Residue swaps in a minibinder against a jacalin-type lectin domain

The target is a jacalin-type lectin domain-containing protein from the fungal order Sordariales, possibly just one domain of it.

Target sequence: MRFSPTLLLLSLTTLATAAIWPQSFWASTHQIGGSGGTPFTLVAEYGTYVQRIRFCWNDNYLRGIRLTYRNGVQVVTGREEGSCNSYTLNEAKTELIRSMTLWGDGKGSKAGRVKFVTSLGVTYDVGKKDTNGQESFQMDVGSGVLLGFIGRSGLDIDKLSPVFLRSGL

The starting binder, 82 residues long: SKEELIKKIAEEMDKALDEVAKEVLKTKDKDEILPQSNSTDEILEKYKDQLDPETAEELDKIRLELILKKHDEVMKALEAQQ

The site is mostly loops. It includes the target's aromatic Trp21, Phe25, Tyr46 and Tyr49, polar patches around Thr94 and Asp140, and the C-terminal tail from Leu165 to Leu169. All structures and binding effects here are computed, not measured, and may be mistaken. Each mutant is made from the best design so far and compared with it.

Mutant 1. The swap is proline 35 to alanine, in a binder loop whose backbone hydrogen-bonds here to target Arg166. With alanine introduced, the predicted verdict is a large impairment. The model finds no reliable placement for the binder. Alanine offers the same carbonyl, so proline's ring probably helps by holding the loop in shape.

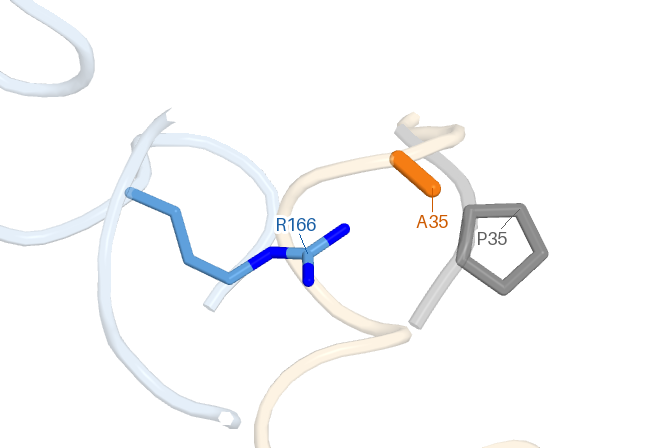
Proline 35 to alanine on the earlier pose, near target Arg166, with the old side chain gray, the new one orange and the target blue. Each close-up shows one of several predicted models, with close polar atoms joined by dashes; a bond that most other predictions lack is treated as absent in the text.

Mutant 2. The same loop takes glutamate 32 to leucine, isoleucine 33 to tryptophan and leucine 34 to isoleucine. Glu32 grazes target Ser24, Ile33 has no lasting contact, and Leu34's backbone bonds to target Arg166. This variant is predicted to bind far less tightly. Its pose is uncertain; added bulk and branching may distort the loop, but no single swap can be blamed.

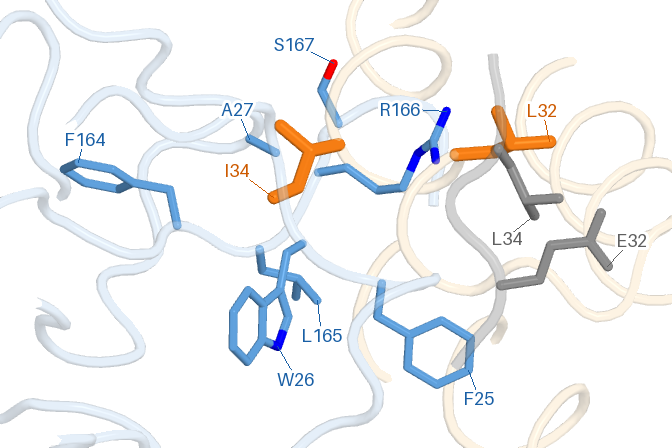
Leucine 34 to isoleucine and glutamate 32 to leucine on the earlier pose, near target Phe25, Trp26 and Arg166.

Mutant 3. Valine 24 to glutamine in helix 1 and lysine 70 to glutamine in helix 3 replace side chains that rest against target Leu169. The computed effect on binding is strongly unfavorable. No convincing complex emerges, perhaps because amides make a poorer cradle for that leucine than valine and lysine's hydrocarbon stem.

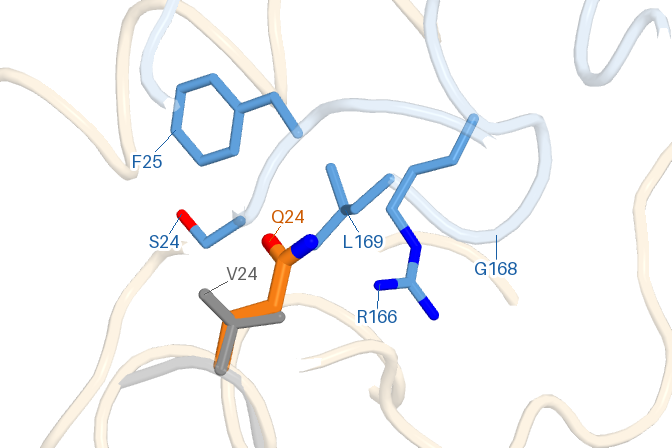
Valine 24 to glutamine on the earlier pose, near target Phe25 and Leu169.

Mutant 4. Glutamate 32 to lysine comes with serine 39 to asparagine in helix 2. Glu32 only brushes target Ser24, as Ser39 does target Ser167 and Gly168. Predicted affinity worsens sharply. The binder has no dependable pose, and such light contacts do not explain why.

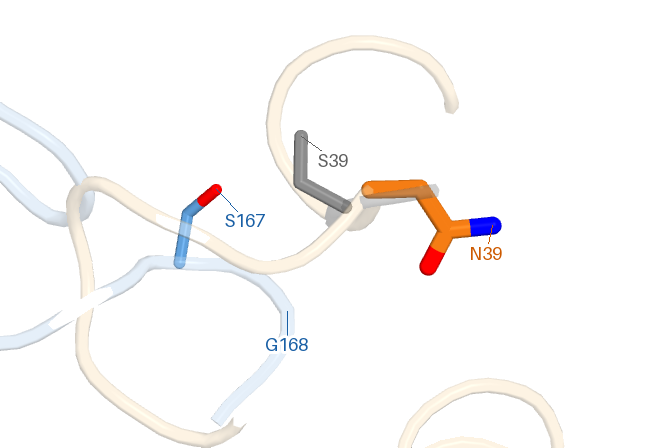
Serine 39 to asparagine on the earlier pose, beside target Ser167 and Gly168.

Mutant 5. The swaps are lysine 30 to asparagine, leucine 68 to valine and leucine 78 to valine. Loop residue Lys30 lies against target Pro22 and bonds through its backbone to target Ser24, while the helix 3 leucines meet target Tyr49 and Phe25, respectively. Afterward, the binder is expected to hold on far more loosely. It cannot be placed with confidence; possibly the shorter valines fail to reach the rings.

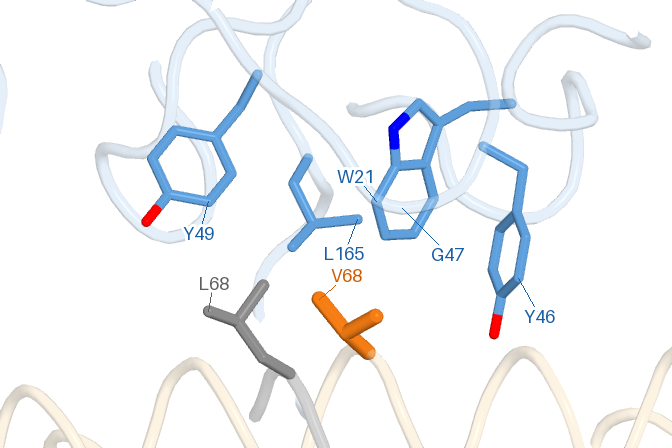
Leucine 68 to valine, near target Trp21, Tyr46 and Tyr49.

Mutant 6. Still on the starting design, valine 20 to asparagine is paired with glutamine 36 to glutamate. Val20, in helix 1, sits against target Gly168 and Leu169, and loop residue Gln36 hydrogen-bonds to target Asp140. With both introduced, the predicted verdict is improvement, and they carry forward. Asn20 now bonds to the backbone of target Gly168, and Glu36 to that of target Ser167. Gripping the tail's main chain plausibly outweighs putting Glu36 near the like charge of Asp140, though the two contributions cannot be separated.

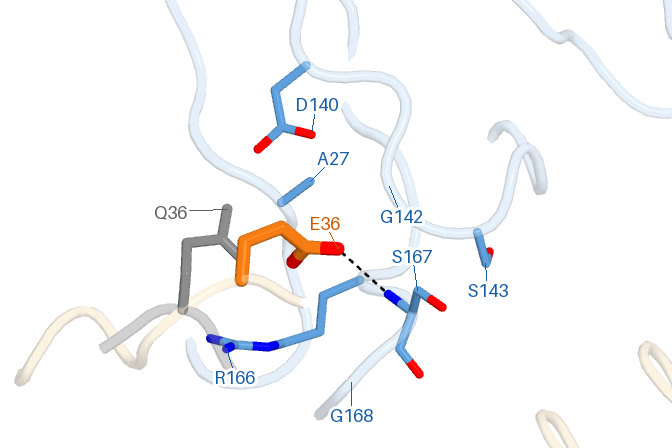
Glutamine 36 to glutamate, among target Asp140, Arg166 and Ser167.

Mutant 7. Asparagine 38 to aspartate alters a loop residue that skims target Gly142 and Ser167. This variant is modelled to bind less tightly than the best design so far. Asp38 settles against Ser167, but another negative charge near binder Glu36 and target Asp140 may cost more than that contact returns.

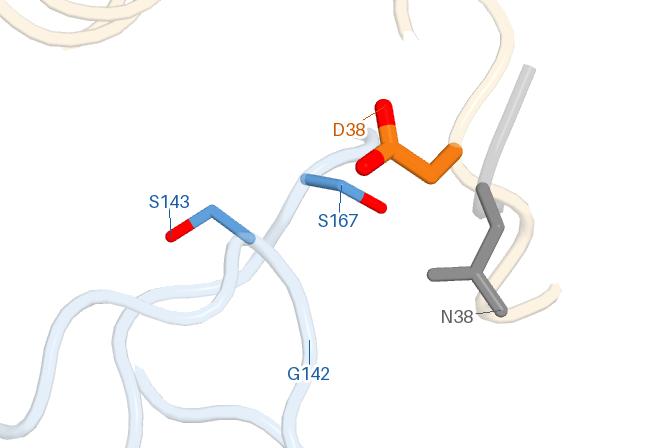
Asparagine 38 to aspartate, beside target Gly142, Ser143 and Ser167.

Mutant 8. Helix 3 takes alanine 56 to glutamine, glutamate 57 to alanine and isoleucine 67 to glutamine. Ala56 has no regular partner, Glu57 grazes target Ala92 and Lys93, and Ile67 leans on target Ser143. The computed effect is favorable, and all three are kept. Gln67 bonds to the backbone of target Arg166 and Gly168, while positions 56 and 57 stay peripheral. Binder Leu17, Asn20 and Ser37 gain tail contacts, although binder Arg63 and Asp72 lose side-chain bonds to target Ser143 and Tyr46. An amide satisfying exposed backbone is the likeliest explanation, but that swap is not tested alone.

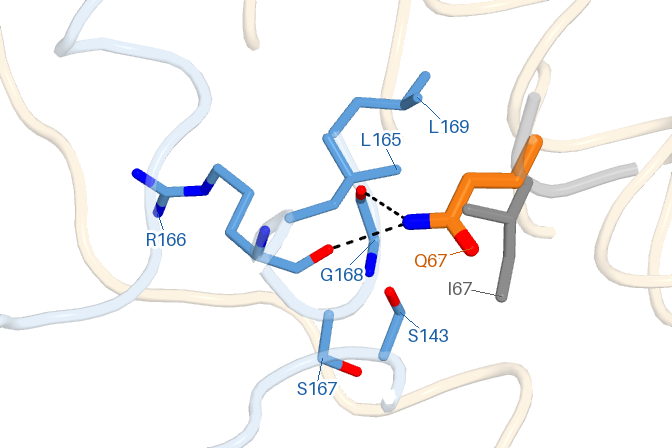
Isoleucine 67 to glutamine, near target Ser143, Arg166 and Gly168.

Mutant 9. This combines leucine 17 to valine, glutamine 67 to leucine and aspartate 72 to serine. Leu17, in helix 1, touches target Leu169, Gln67 bonds to the tail, and Asp72, in helix 3, bonds through its backbone to target Tyr46. Predicted affinity falls steeply. Ser72 keeps that backbone bond, but Val17 and Leu67 scarcely reach the tail, and binder Ser37 loses its bonds to target Ser167. A slackened tail may be responsible, though removing the aspartate could also matter.

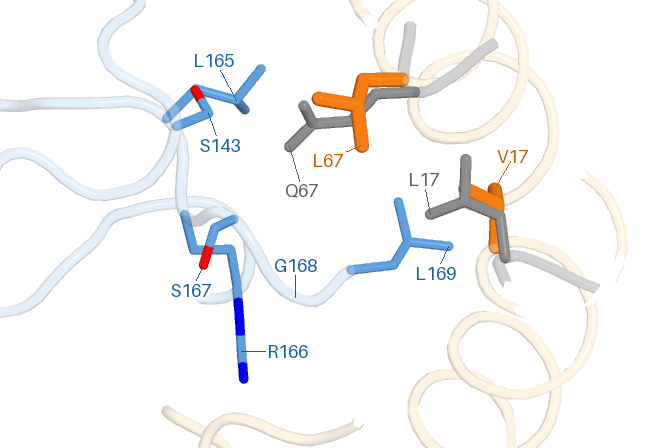
Glutamine 67 to leucine and leucine 17 to valine, along target Leu165 to Leu169.

Mutant 10. Aspartate 72 to arginine reverses the charge where the binder's backbone meets target Tyr46. After the swap, the binder is expected to hold on much more loosely. That bond survives, yet binder Asn20 loses its bond to target Leu169 and binder Glu36 leaves target Ala27. The effect seems indirect, perhaps a shift in how the binder sits.

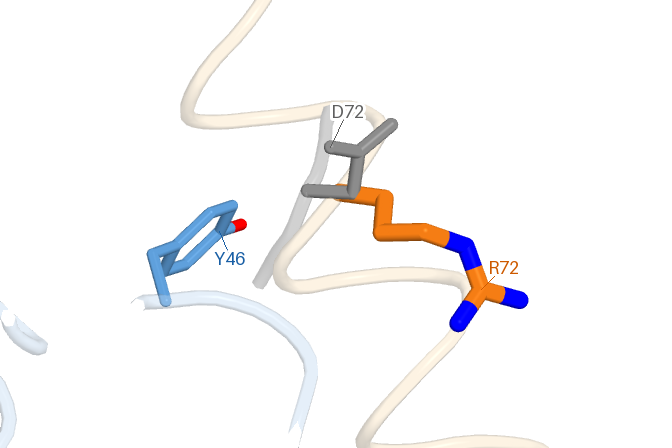
Aspartate 72 to arginine, beside target Tyr46.

Mutant 11. Asparagine 20 to leucine accompanies methionine 75 to valine. Asn20 bonds to the backbone of target Leu169, and Met75 reaches from helix 3 across target Pro22, Phe25 and Tyr46. If both go in, the prediction is severe impairment. Leu20 lies against the tail without the hydrogen bond, and Val75 reaches only Phe25. Either the missing amide or the reduced hydrophobic coverage could account for it.

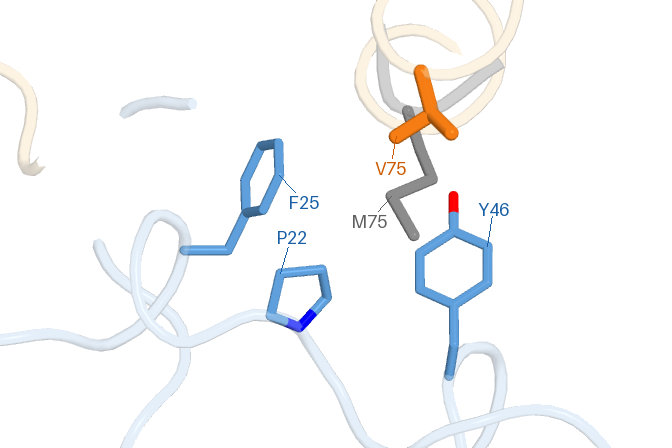
Methionine 75 to valine, facing target Pro22, Phe25 and Tyr46.

Mutant 12. Lysine 61 to threonine changes a helix 3 residue in glancing contact with target Thr94. The variant is predicted to bind far less tightly. Thr61 actually gains a hydrogen bond to Thr94, so the contacts do not explain this; threonine's weaker preference for helices might.

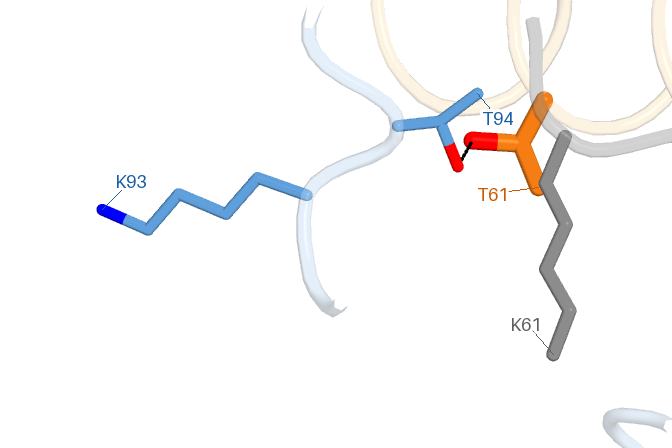
Lysine 61 to threonine, near target Lys93 and Thr94.

Mutant 13. Aspartate 72 to leucine puts a hydrophobic side chain at the backbone contact with target Tyr46. The modelled effect is strongly unfavorable. No trustworthy pose remains. With serine (among other swaps) and arginine also faring badly, the negative charge may matter in a way the direct contacts do not reveal.

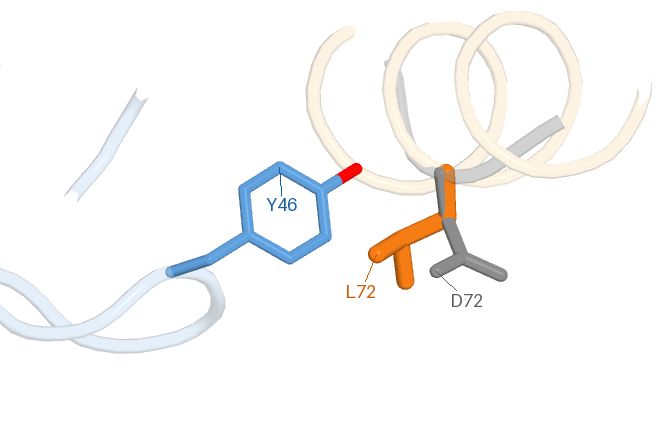
Aspartate 72 to leucine on the earlier pose, beside target Tyr46.

Mutant 14. Serine 37 to aspartate falls where the binder's loop pairs, backbone to backbone, with target Ser167 and Gly168. Predicted affinity improves, and the swap is kept. Asp37 retains only the Gly168 pairing, and binder Leu17 gains contact with that glycine, while binder Lys30 and His71 give up hydrogen bonds. The contacts offer no clear reason; aspartate may stabilize the turn into helix 2.

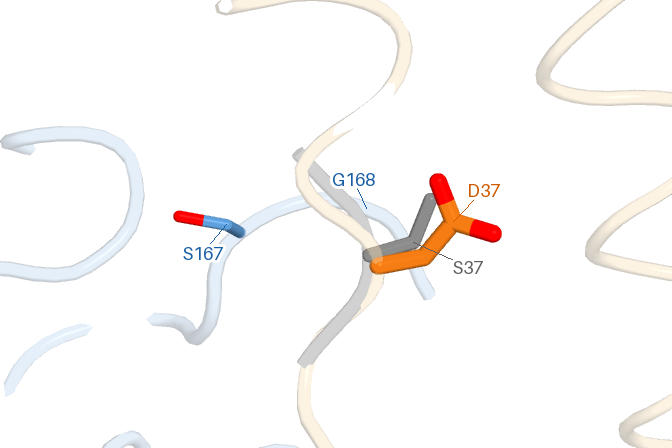
Serine 37 to aspartate, alongside target Ser167 and Gly168.

Mutant 15. The swaps are alanine 57 to glutamine, lysine 61 to serine and glutamine 67 to serine. Ala57 brushes target Lys93 and Thr94, Lys61 now rests on Thr94, and Gln67 bonds to the tail's backbone. With these changes, the binder is expected to hold on more loosely. Gln57 stays marginal and Ser61 bonds to Thr94, but Ser67 merely grazes target Leu169. Serine is probably too short to replace glutamine, though the other swaps may contribute.

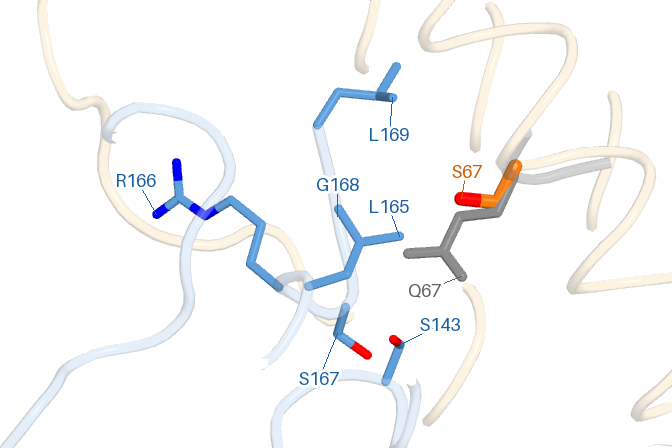
Glutamine 67 to serine, near target Arg166, Gly168 and Leu169.

Mutant 16. Aspartate 37 to glycine removes the side chain from the residue paired with target Gly168. With glycine in place, the predicted verdict is a large impairment. Position 37 loses steady contact, and binder Leu17 and Asn20 lose tail interactions too. Glycine likely gives the loop more freedom than serine or aspartate, making the pairing harder to maintain.

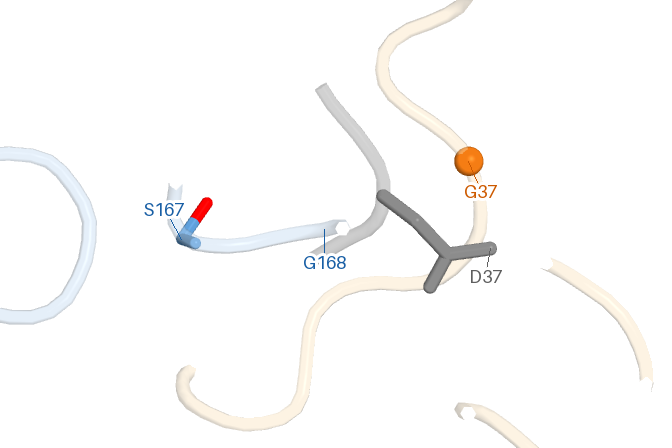
Aspartate 37 to glycine, alongside target Ser167 and Gly168.

Mutant 17. Leucine 34 to glutamate adds a charge where the loop's backbone bonds to target Arg166. This variant is computed to bind far less tightly than the best design so far. Glu34 hardly touches the arginine and forms no salt bridge, while binder Gln67 and Asn38 lose bonds to target Arg166 and Ser167, despite new bonds to that serine elsewhere. Leucine's shape may help position the loop, which would also fit the mutant containing isoleucine here.

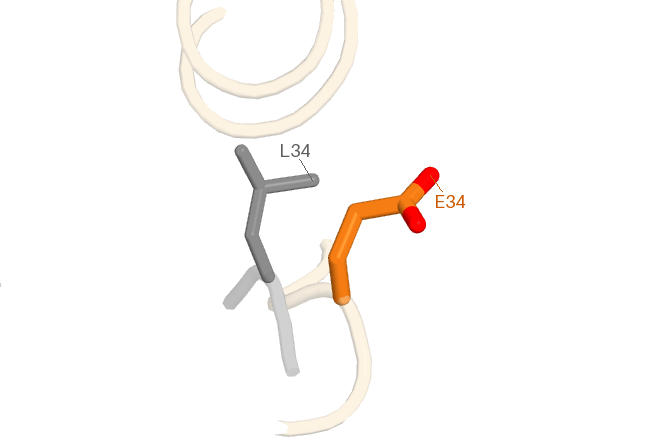
Leucine 34 to glutamate, with no target residue near enough to be drawn.

The best design overall is mutant 14, which has a confidently modelled interface and is predicted to bind far better than the start. It carries valine 20 to asparagine, glutamine 36 to glutamate, serine 37 to aspartate, alanine 56 to glutamine, glutamate 57 to alanine and isoleucine 67 to glutamine.

Final sequence: SKEELIKKIAEEMDKALDENAKEVLKTKDKDEILPEDNSTDEILEKYKDQLDPETQAELDKIRLELQLKKHDEVMKALEAQQ

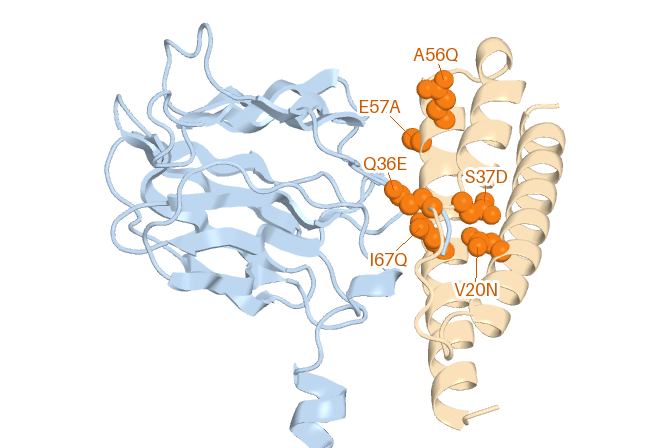
The final complex, with the target pale blue, the binder pale orange and side chains that differ from the start as orange spheres.

The predictions favor a binder that grips the target's tail by its backbone. That means polar side chains with enough reach, here binder Asn20, Glu36 and Gln67, each introduced alongside other swaps. It also means a loop presenting its own backbone to target Arg166 and Gly168, with Leu34, Pro35 and Asp37 preferred. Around these bonds the models favor nonpolar packing: binder Leu17, Val24 and Lys70 enclose target Leu169, while binder Leu68, Met75 and the never-swapped His71 cover the patch formed by target Trp21, Phe25 and Tyr46.

They also favor keeping binder Asn38, Lys61 and Asp72, although direct contacts do not show why. They disfavor making the loop more flexible, shortening the side chains over the aromatic patch, trading the tail-binding amides for leucine, and adding acid at binder positions 34 or 38.